# Side-chain replacements in a nanobody against a Paenibacillus ATP-grasp protein

The target was an ATP-grasp domain-containing protein from Paenibacillus.

Target sequence: MTYVGYRPNVPVPETNNKLFSQMRGNIIAVLPEYLGVNRNGQLSFFVKDGALRTFFRPECVEMINLLDDEPGGLTRKGLIDLLAALETALKKRKTILYADVILLYEADEDGSLAYLELNIRNQIHYAS

Starting nanobody, numbered sequentially along the chain: EVQLVESGGGLVQAGGSLRLSCVASGIPSLSEFVAWYRQPPGNERDWVATILDGKLYYADSVKGRFTVSRDNAKNTLYLQMNSLEPEDTATYYCWDADRKIWGQGTLVTVSS

Co-folded model of the target and the binder:
């Protein structure tokens, strides 16, 4: 879905392939610190003109209602599955032009990817 | 004690090439999740390239110019850097992500 209120100043990509490549790189750069450590997490991105503008370093999410002695967090395979799921989700969508993009994930007890949510918060420009 | 030691940095003119090496000691082998990062002067650490379970990943800024590789017999991670630009000036670090061990860094300076 393309919002009509935002007008890019530069040519924009026709697909989300570049955005995915940029998001993947940042995820690979940062998320390994949290493998096997955090059962869930949040990665926040700001997209402008169809490309990643800002990556907000992930923060440790406090695990409410989790068992105290549960070790956890994504395995290396869980990370690979997360990247594959993200790629699939972005390929099915129209080009994201101007949005906050929030990626939420959870790991199962065995470290597999249990949950992935891609939350896209598009802005609508009403003036001018 | 476990160490990662980078080498191969130096001064090079724009358009030139360098090959960085990262030798692991004190462990039987580098893990399957290893990477190069760089820290430009006065800036935050930037990701450069990763080997993850045999797959190669590159930051957009270095795609087509840099190649990451490893030699398991020598317990060494490499970064081949071609078509260097002044913006590539940084201290380059290797990282074993599974072991969470950083190297000491090797300085690369690219002059115009």
């Amino acid at each position: 879905m393309t919002y009509v209120g935002y007008r890019p100043n530069v040519p924009v990509p026709e697909t989300n392939n570049k955005l995915f490549s940029q998001m993947r790189g940042n995820i690979i750069a940062v998320l390994p610190e949290y493998l096997g450590v955090n059962r869930n997490g949040q990665l926040s991105f700001f997209v402008k003109d169809g490309a990643l503008r800002t990556f907000f370093r992930p923060e440790c999410v406090e695990m409410i209602n989790l068992l105290d002695d549960e070790p956890g967090g994504l395995t290396r395979k869980g990370l690979i599955d997360l990247l594959a799921a993200l790629e699939t989700a972005l390929k099915k969508r129209k080009t994201i032009l101007y949005a906050d993009v929030i990626l939420l994930y959870e790991a199962d007890e065995d470290g597999s990817l249990a949950y992935l949510e891609l939350n896209i918060r598009n802005q609508i420009h009403y003036a001018s | 004690e476990v160490q990662l030691v980078e080498s191969g940095g130096g001064l090079v003119q724009a358009g030139g090439s360098l090959r960085l090496s990262c030798v692991a000691s004190g462990i039987p082998s580098l893990s399957e999740f290893v990477a190069w990062y760089r820290q430009p002067p006065g800036n935050e650490r930037d990701w450069v390239a990763t080997i993850l379970d045999g797959k190669l990943y590159y930051a957009d800024s270095v795609k087509g110019r840099f190649t990451v590789s490893r030699d398991n017999a020598k317990n060494t991670l490499y970064l081949q850097m071609n078509s260097l630009e002044p913006e590539d000036t940084a201290t380059y670090y290797c990282w074993d992500a599974d072991r969470k061990i950083w190297g000491q860094g090797t300085l690369v300076t690219v002059s115009s």

All structures and outcomes were computed rather than measured, so a prediction of the interface, not an assay, decided how each candidate fared.

## Trp95→His

The first candidate, Trp95→His in CDR3, outperformed the starting design in silico and became the running best. Tryptophan had rested on target Pro32, which histidine only grazed. Elsewhere, binder Glu32 gained contact with target Arg76, and binder Leu52 and Asp53 with target Ile80. The smaller ring may have let these loops settle closer.

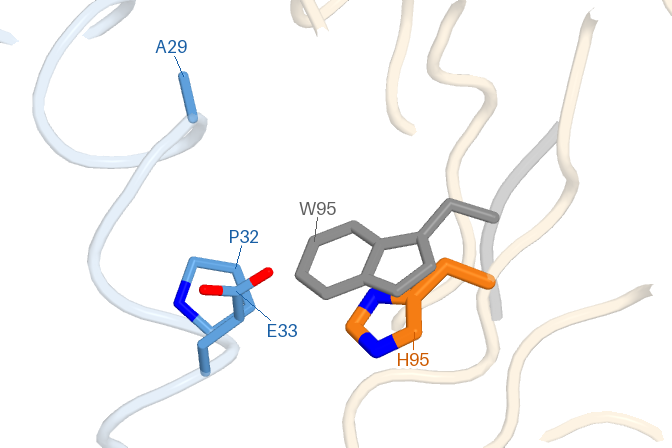
Trp95→His, with the old side chain in gray, the new one in orange, and target Ala29, Pro32 and Glu33 in blue. Only one of the repeated predictions is pictured each time, with dashes for its possible hydrogen bonds; the text counts only contacts that most of the models share.

## Asp98→Glu

Asp98→Glu in CDR3 outperformed the running best in silico and was kept. Both acids lay against target Arg76 and formed a salt bridge with it. Glutamate's extra methylene may have eased the pairing, although the contacts alone did not explain the gain.

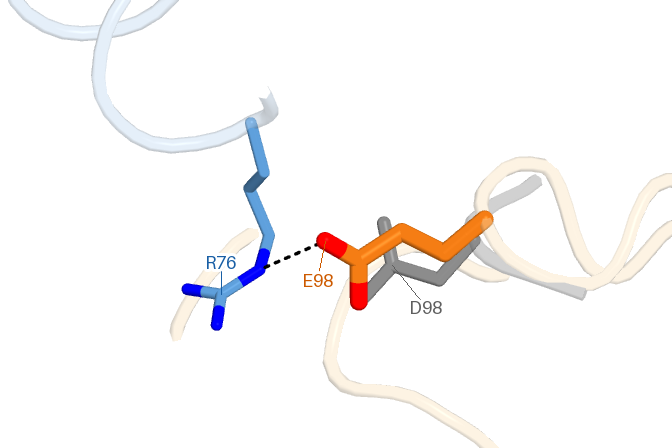
Asp98→Glu beside target Arg76.

## Asp53→Val

With Asp53→Val in CDR2, the design underperformed in silico. Valine touched target Arg76 and Ile80 but could not form aspartate's salt bridge to the arginine, suggesting that nonpolar contact was a poor substitute for the charge.

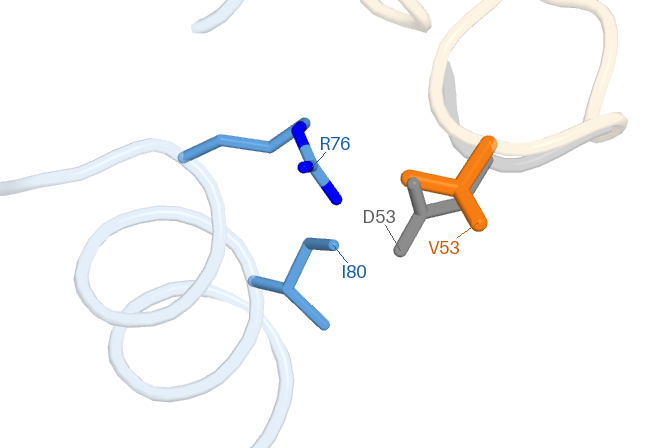
Asp53→Val with target Arg76 and Ile80.

## Tyr57→Thr

The CDR2 replacement Tyr57→Thr underperformed by a wide margin in silico. Tyrosine had lain against Arg24 and Ile28 on a target helix, whereas threonine touched Ile28 and hydrogen-bonded to Arg24. The new bond apparently could not make up for the broad surface of the ring.

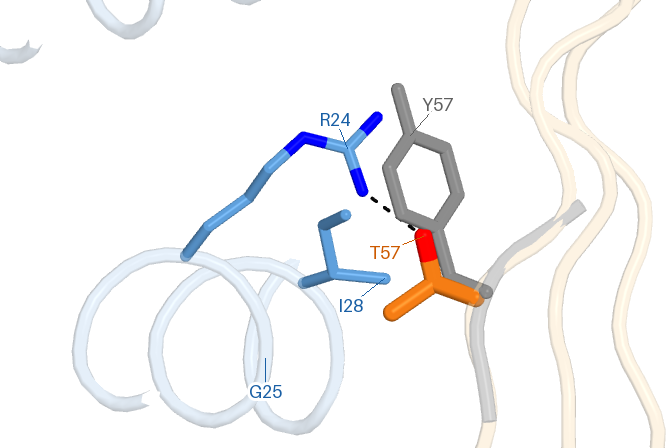
Tyr57→Thr near target Arg24, Gly25 and Ile28.

## Ala97→Met

In silico, Ala97→Met in CDR3 fell far below the running best. Methionine touched target Pro32 just as alanine had, so the longer side chain found no new partner. The contacts left the loss unexplained.

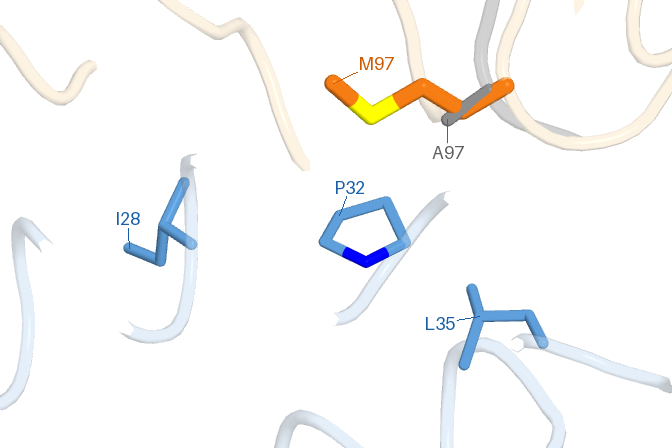
Ala97→Met with target Ile28, Pro32 and Leu35.

## Phe33→Leu/Glu98→Asp

Combining Phe33→Leu in CDR1 with the reversion Glu98→Asp roughly matched the running best in silico, and the pair was not adopted. Phenylalanine had touched target Pro32, Leu35, Arg76 and Leu79, while leucine reached Leu31 and Arg76. Aspartate kept the salt bridge to target Arg76 but no longer lay along it.

Among other shifts, binder Tyr37 and Arg45 gained hydrogen bonds to target Ile28 and Arg57, respectively, and binder Lys100 lost its bond to the backbone of target Leu35. Gains and losses may have cancelled.

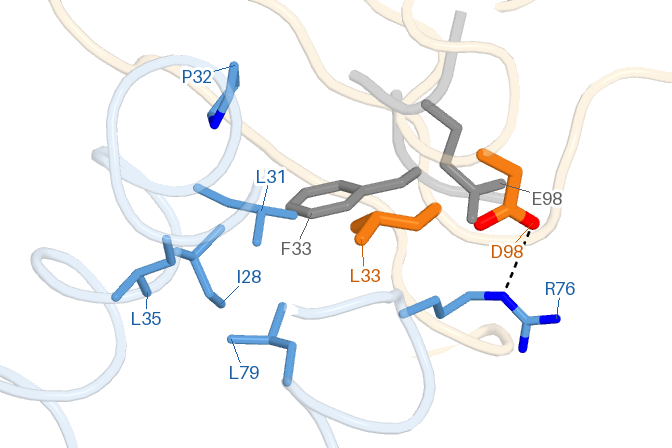
Phe33→Leu/Glu98→Asp among target Leu31, Pro32, Leu35, Arg76 and Leu79.

## Leu52→Asp

Leu52→Asp in CDR2 heavily underperformed in silico. Leucine had nestled against Arg76 and Ile80 on a target helix, and the aspartate candidate could not be placed reliably. Despite the nearby arginine, this position seemed to need nonpolar surface more than a negative charge.

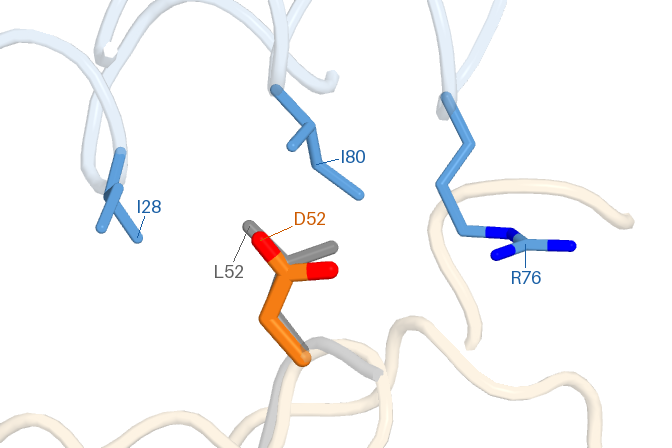
Leu52→Asp laid onto the earlier design's pose, with target Ile28, Arg76 and Ile80.

## Leu52→Trp

At the same position, Leu52→Trp also greatly underperformed in silico. The prediction gave no trustworthy arrangement to compare with leucine's fit against target Arg76 and Ile80. Hydrophobicity alone appeared insufficient, perhaps because the indole was too large.

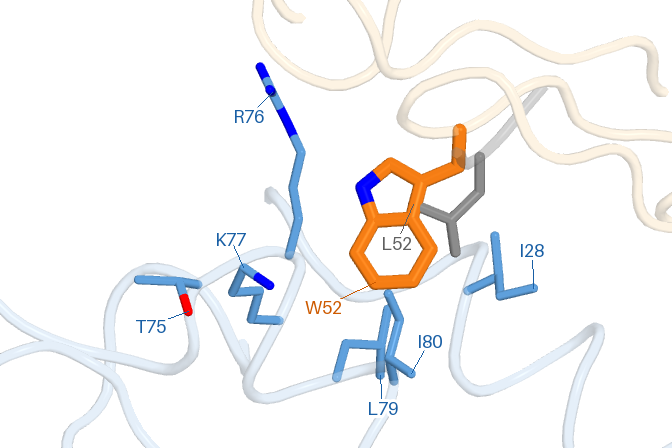
Leu52→Trp among target Ile28, Arg76, Leu79 and Ile80.

## Glu98→Tyr

A large drop in silico followed Glu98→Tyr in CDR3. The replacement removed the charge that had paired with target Arg76, a plausible cause, but the modelled complex was too uncertain to show what tyrosine did instead.

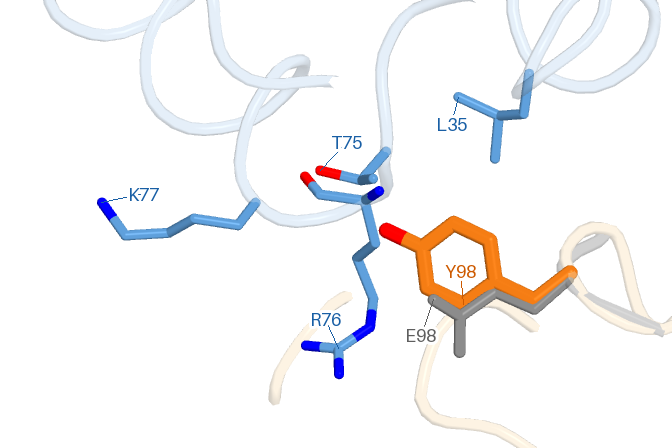
Glu98→Tyr laid onto the earlier design's pose, with target Leu35, Thr75, Arg76 and Lys77.

## Ala97→Phe

The candidate carrying Ala97→Phe in CDR3 underperformed severely in silico. Phenylalanine kept alanine's contact with target Pro32. Binder Glu32, however, left target Arg76, and binder Lys63 gained a hydrogen bond to target Ser21, hinting that the ring had shifted the nanobody's seating.

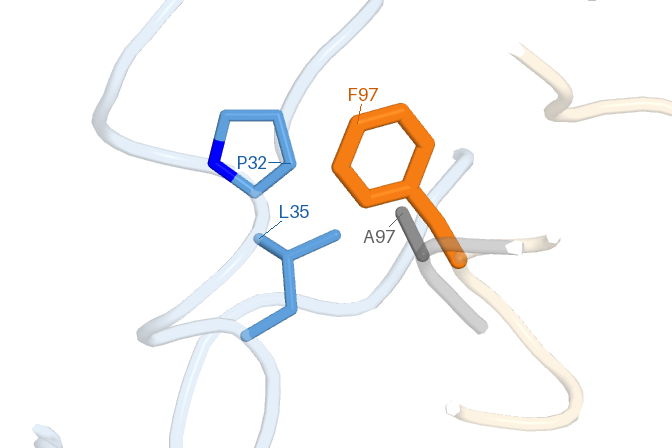
Ala97→Phe beside target Pro32 and Leu35.

## Phe33→Leu/Lys100→Gln

Together, Phe33→Leu in CDR1 and Lys100→Gln in CDR3 outperformed the running best in silico, and both were carried forward. Leucine retained contact with target Pro32 and Arg76 but gave up Leu35 and Leu79. Where lysine had hydrogen-bonded to the backbone of target Leu35, glutamine bonded to that of Pro32 and leaned on Glu33.

Binder His95 and Trp102 also came into contact with target Glu33. Closer engagement of this helix may explain the gain, but neither replacement was tested alone, so the credit belonged to the pair.

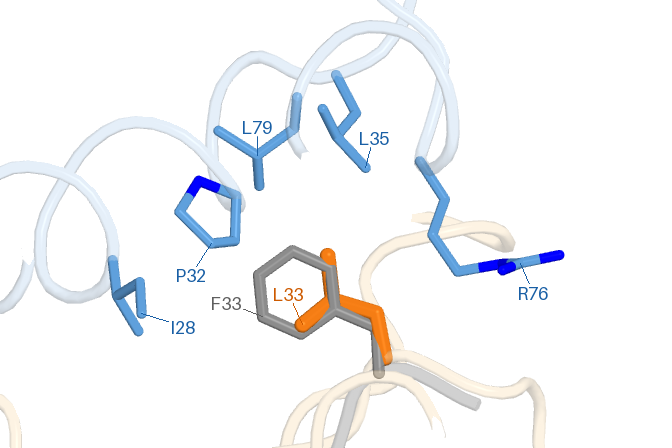
Phe33→Leu with target Pro32, Leu35, Arg76 and Leu79.

## Tyr57→Phe

Tyr57→Phe in CDR2 performed on a par with the running best in silico, and tyrosine was retained. Phenylalanine covered the same target residues, Arg24 and Ile28, though binder His95 lost touch with target Glu33. The ring therefore seemed to matter more than its hydroxyl.

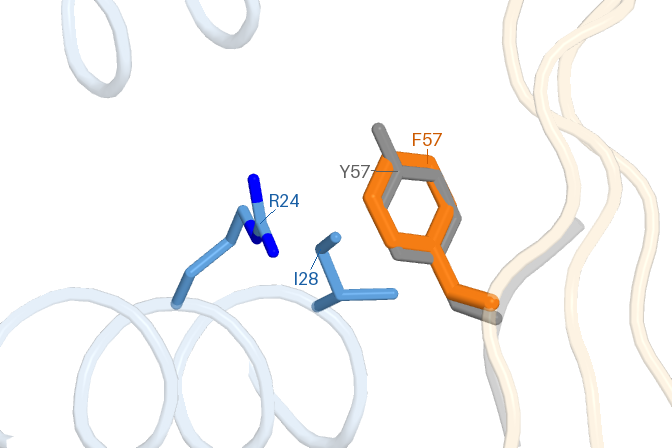
Tyr57→Phe beside target Arg24 and Ile28.

## Leu52→Ala

With Leu52→Ala in CDR2, the design sharply underperformed in silico. Alanine made no consistent contact where leucine had reached target Arg76 and Ile80, and binder His95 parted from target Glu33. Taken with the aspartate and tryptophan results, this pointed to a need for a medium-sized hydrophobic side chain.

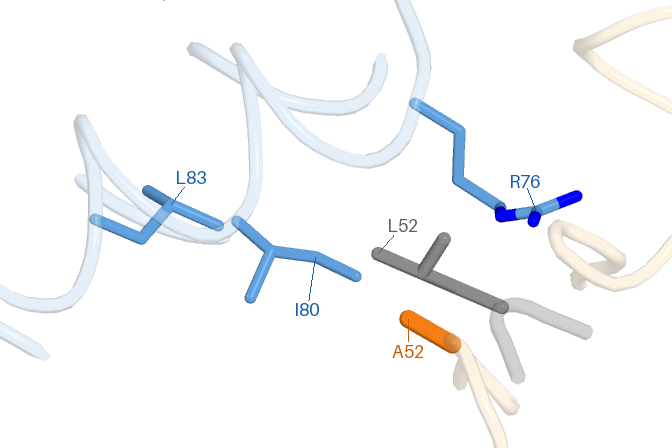
Leu52→Ala with target Arg76, Ile80 and Leu83.

## Tyr57→Glu/His95→Tyr

Pairing Tyr57→Glu in CDR2 with His95→Tyr in CDR3 left the candidate far behind the running best in silico. Glutamate formed a salt bridge with target Arg24 but lost Ile28, while the new tyrosine touched target Pro32 instead of Glu33. Binder Lys55 came near the like-charged target Arg24, and binder Tyr37 lost its hydrogen bond to the backbone of target Ala29. Losing the ring at position 57 probably contributed, as with threonine, but the two replacements could not be separated.

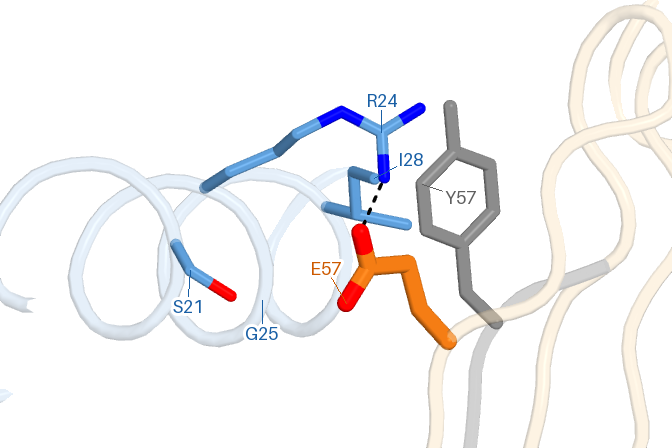
Tyr57→Glu near target Ser21, Arg24, Gly25 and Ile28.

## Ala97→Tyr

Ala97→Tyr in CDR3 made little difference in silico and was not kept. Tyrosine exchanged alanine's contact with target Pro32 for Leu31, Gly36 and Thr75, and hydrogen-bonded to the backbone of target Leu74. Nearby, binder Tyr37 moved its hydrogen bond from target Ala29 to Ile28. The new partners may explain why tyrosine was tolerated when methionine and phenylalanine were not, although those had been tested before binder positions 33 and 100 changed.

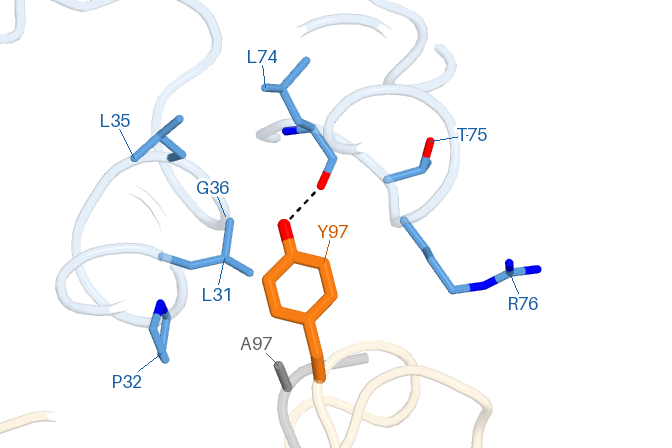
Ala97→Tyr among target Leu31, Pro32, Gly36, Leu74 and Thr75.

## Ala97→Phe/Gln100→Lys

The double CDR3 replacement Ala97→Phe/Gln100→Lys underperformed in silico. Phenylalanine touched target Glu33 as well as Pro32, but lysine only brushed target Leu35 and Val37, lacking glutamine's hydrogen bond to Pro32 and contact with Glu33. Binder His95 and Trp102 also withdrew from target Glu33. Disruption of this cluster was a likely cause, with neither replacement singled out.

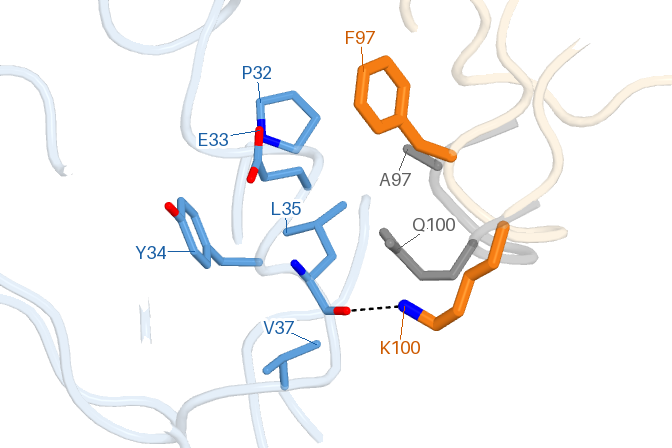
Ala97→Phe/Gln100→Lys with target Pro32, Glu33, Leu35 and Val37.

## His95→Trp/Ala97→Leu

In silico, His95→Trp/Ala97→Leu in CDR3 underperformed the running best. Tryptophan met target Leu31 and Pro32 instead of Glu33, and leucine met target Leu31 and Arg76 instead of Pro32. Although binder Tyr37 gained contacts, binder Gln100 lost its hydrogen bond to target Pro32, and binder Leu33 and Trp102 lost contact with target Pro32 and Glu33, respectively. The combined bulk may have displaced these neighbours.

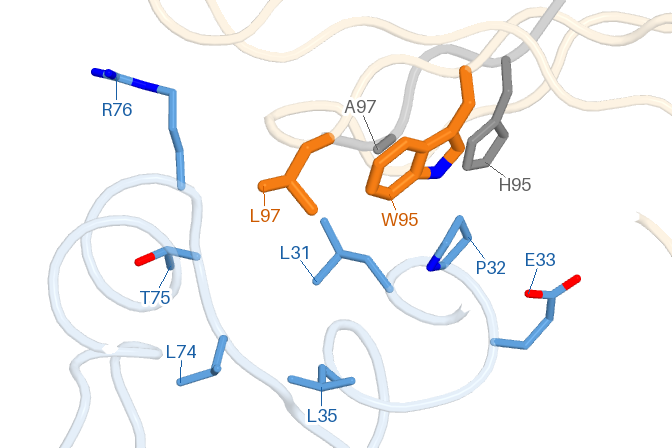
His95→Trp/Ala97→Leu among target Leu31, Pro32, Glu33 and Arg76.

## Phe33→Leu/Trp95→His/Asp98→Glu/Lys100→Gln

The best design overall carried Phe33→Leu/Trp95→His/Asp98→Glu/Lys100→Gln. It far outperformed the starting nanobody in silico, and its interface was predicted with confidence.

Final sequence: EVQLVESGGGLVQAGGSLRLSCVASGIPSLSELVAWYRQPPGNERDWVATILDGKLYYADSVKGRFTVSRDNAKNTLYLQMNSLEPEDTATYYCHDAERQIWGQGTLVTVSS

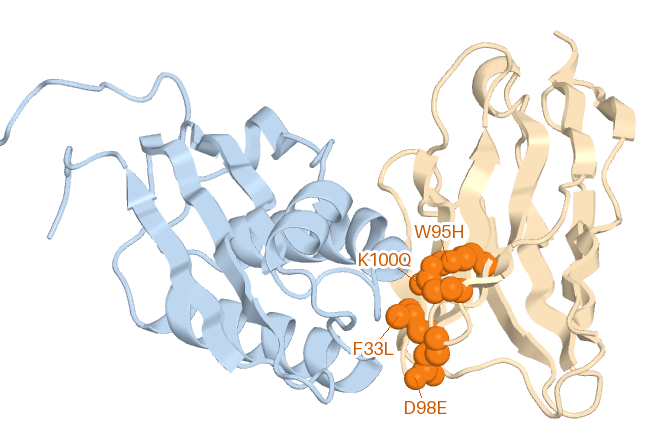
The whole final complex, with the target in pale blue, the binder in pale orange and the side chains that differ from the start as orange spheres.

Around target Arg76 and Ile80, the predictions favored acids beside a fitted hydrophobic group. Binder Asp53 and Glu98 both paired with the arginine, with glutamate preferred to aspartate at 98. Binder Leu52 touched both target residues, while binder Glu32 and Leu33 also lay against the arginine.

Along the target helix from Arg24 to Glu33, they favored an aromatic ring at binder position 57, either tyrosine or phenylalanine, and histidine over tryptophan at 95. Glutamine at 100, hydrogen-bonded to the target backbone, was favored in combination with leucine at 33. The binder's Tyr37, Arg45, Trp47, Thr50 and Trp102 also lined this helix but were never varied.

The predictions disfavored removing the charge at binder position 53 or 98, losing the ring at 57, and placing a tiny, acidic or very large residue at 52. Alanine was the safest choice at 97, where no candidate with a larger side chain improved on it and only tyrosine held level.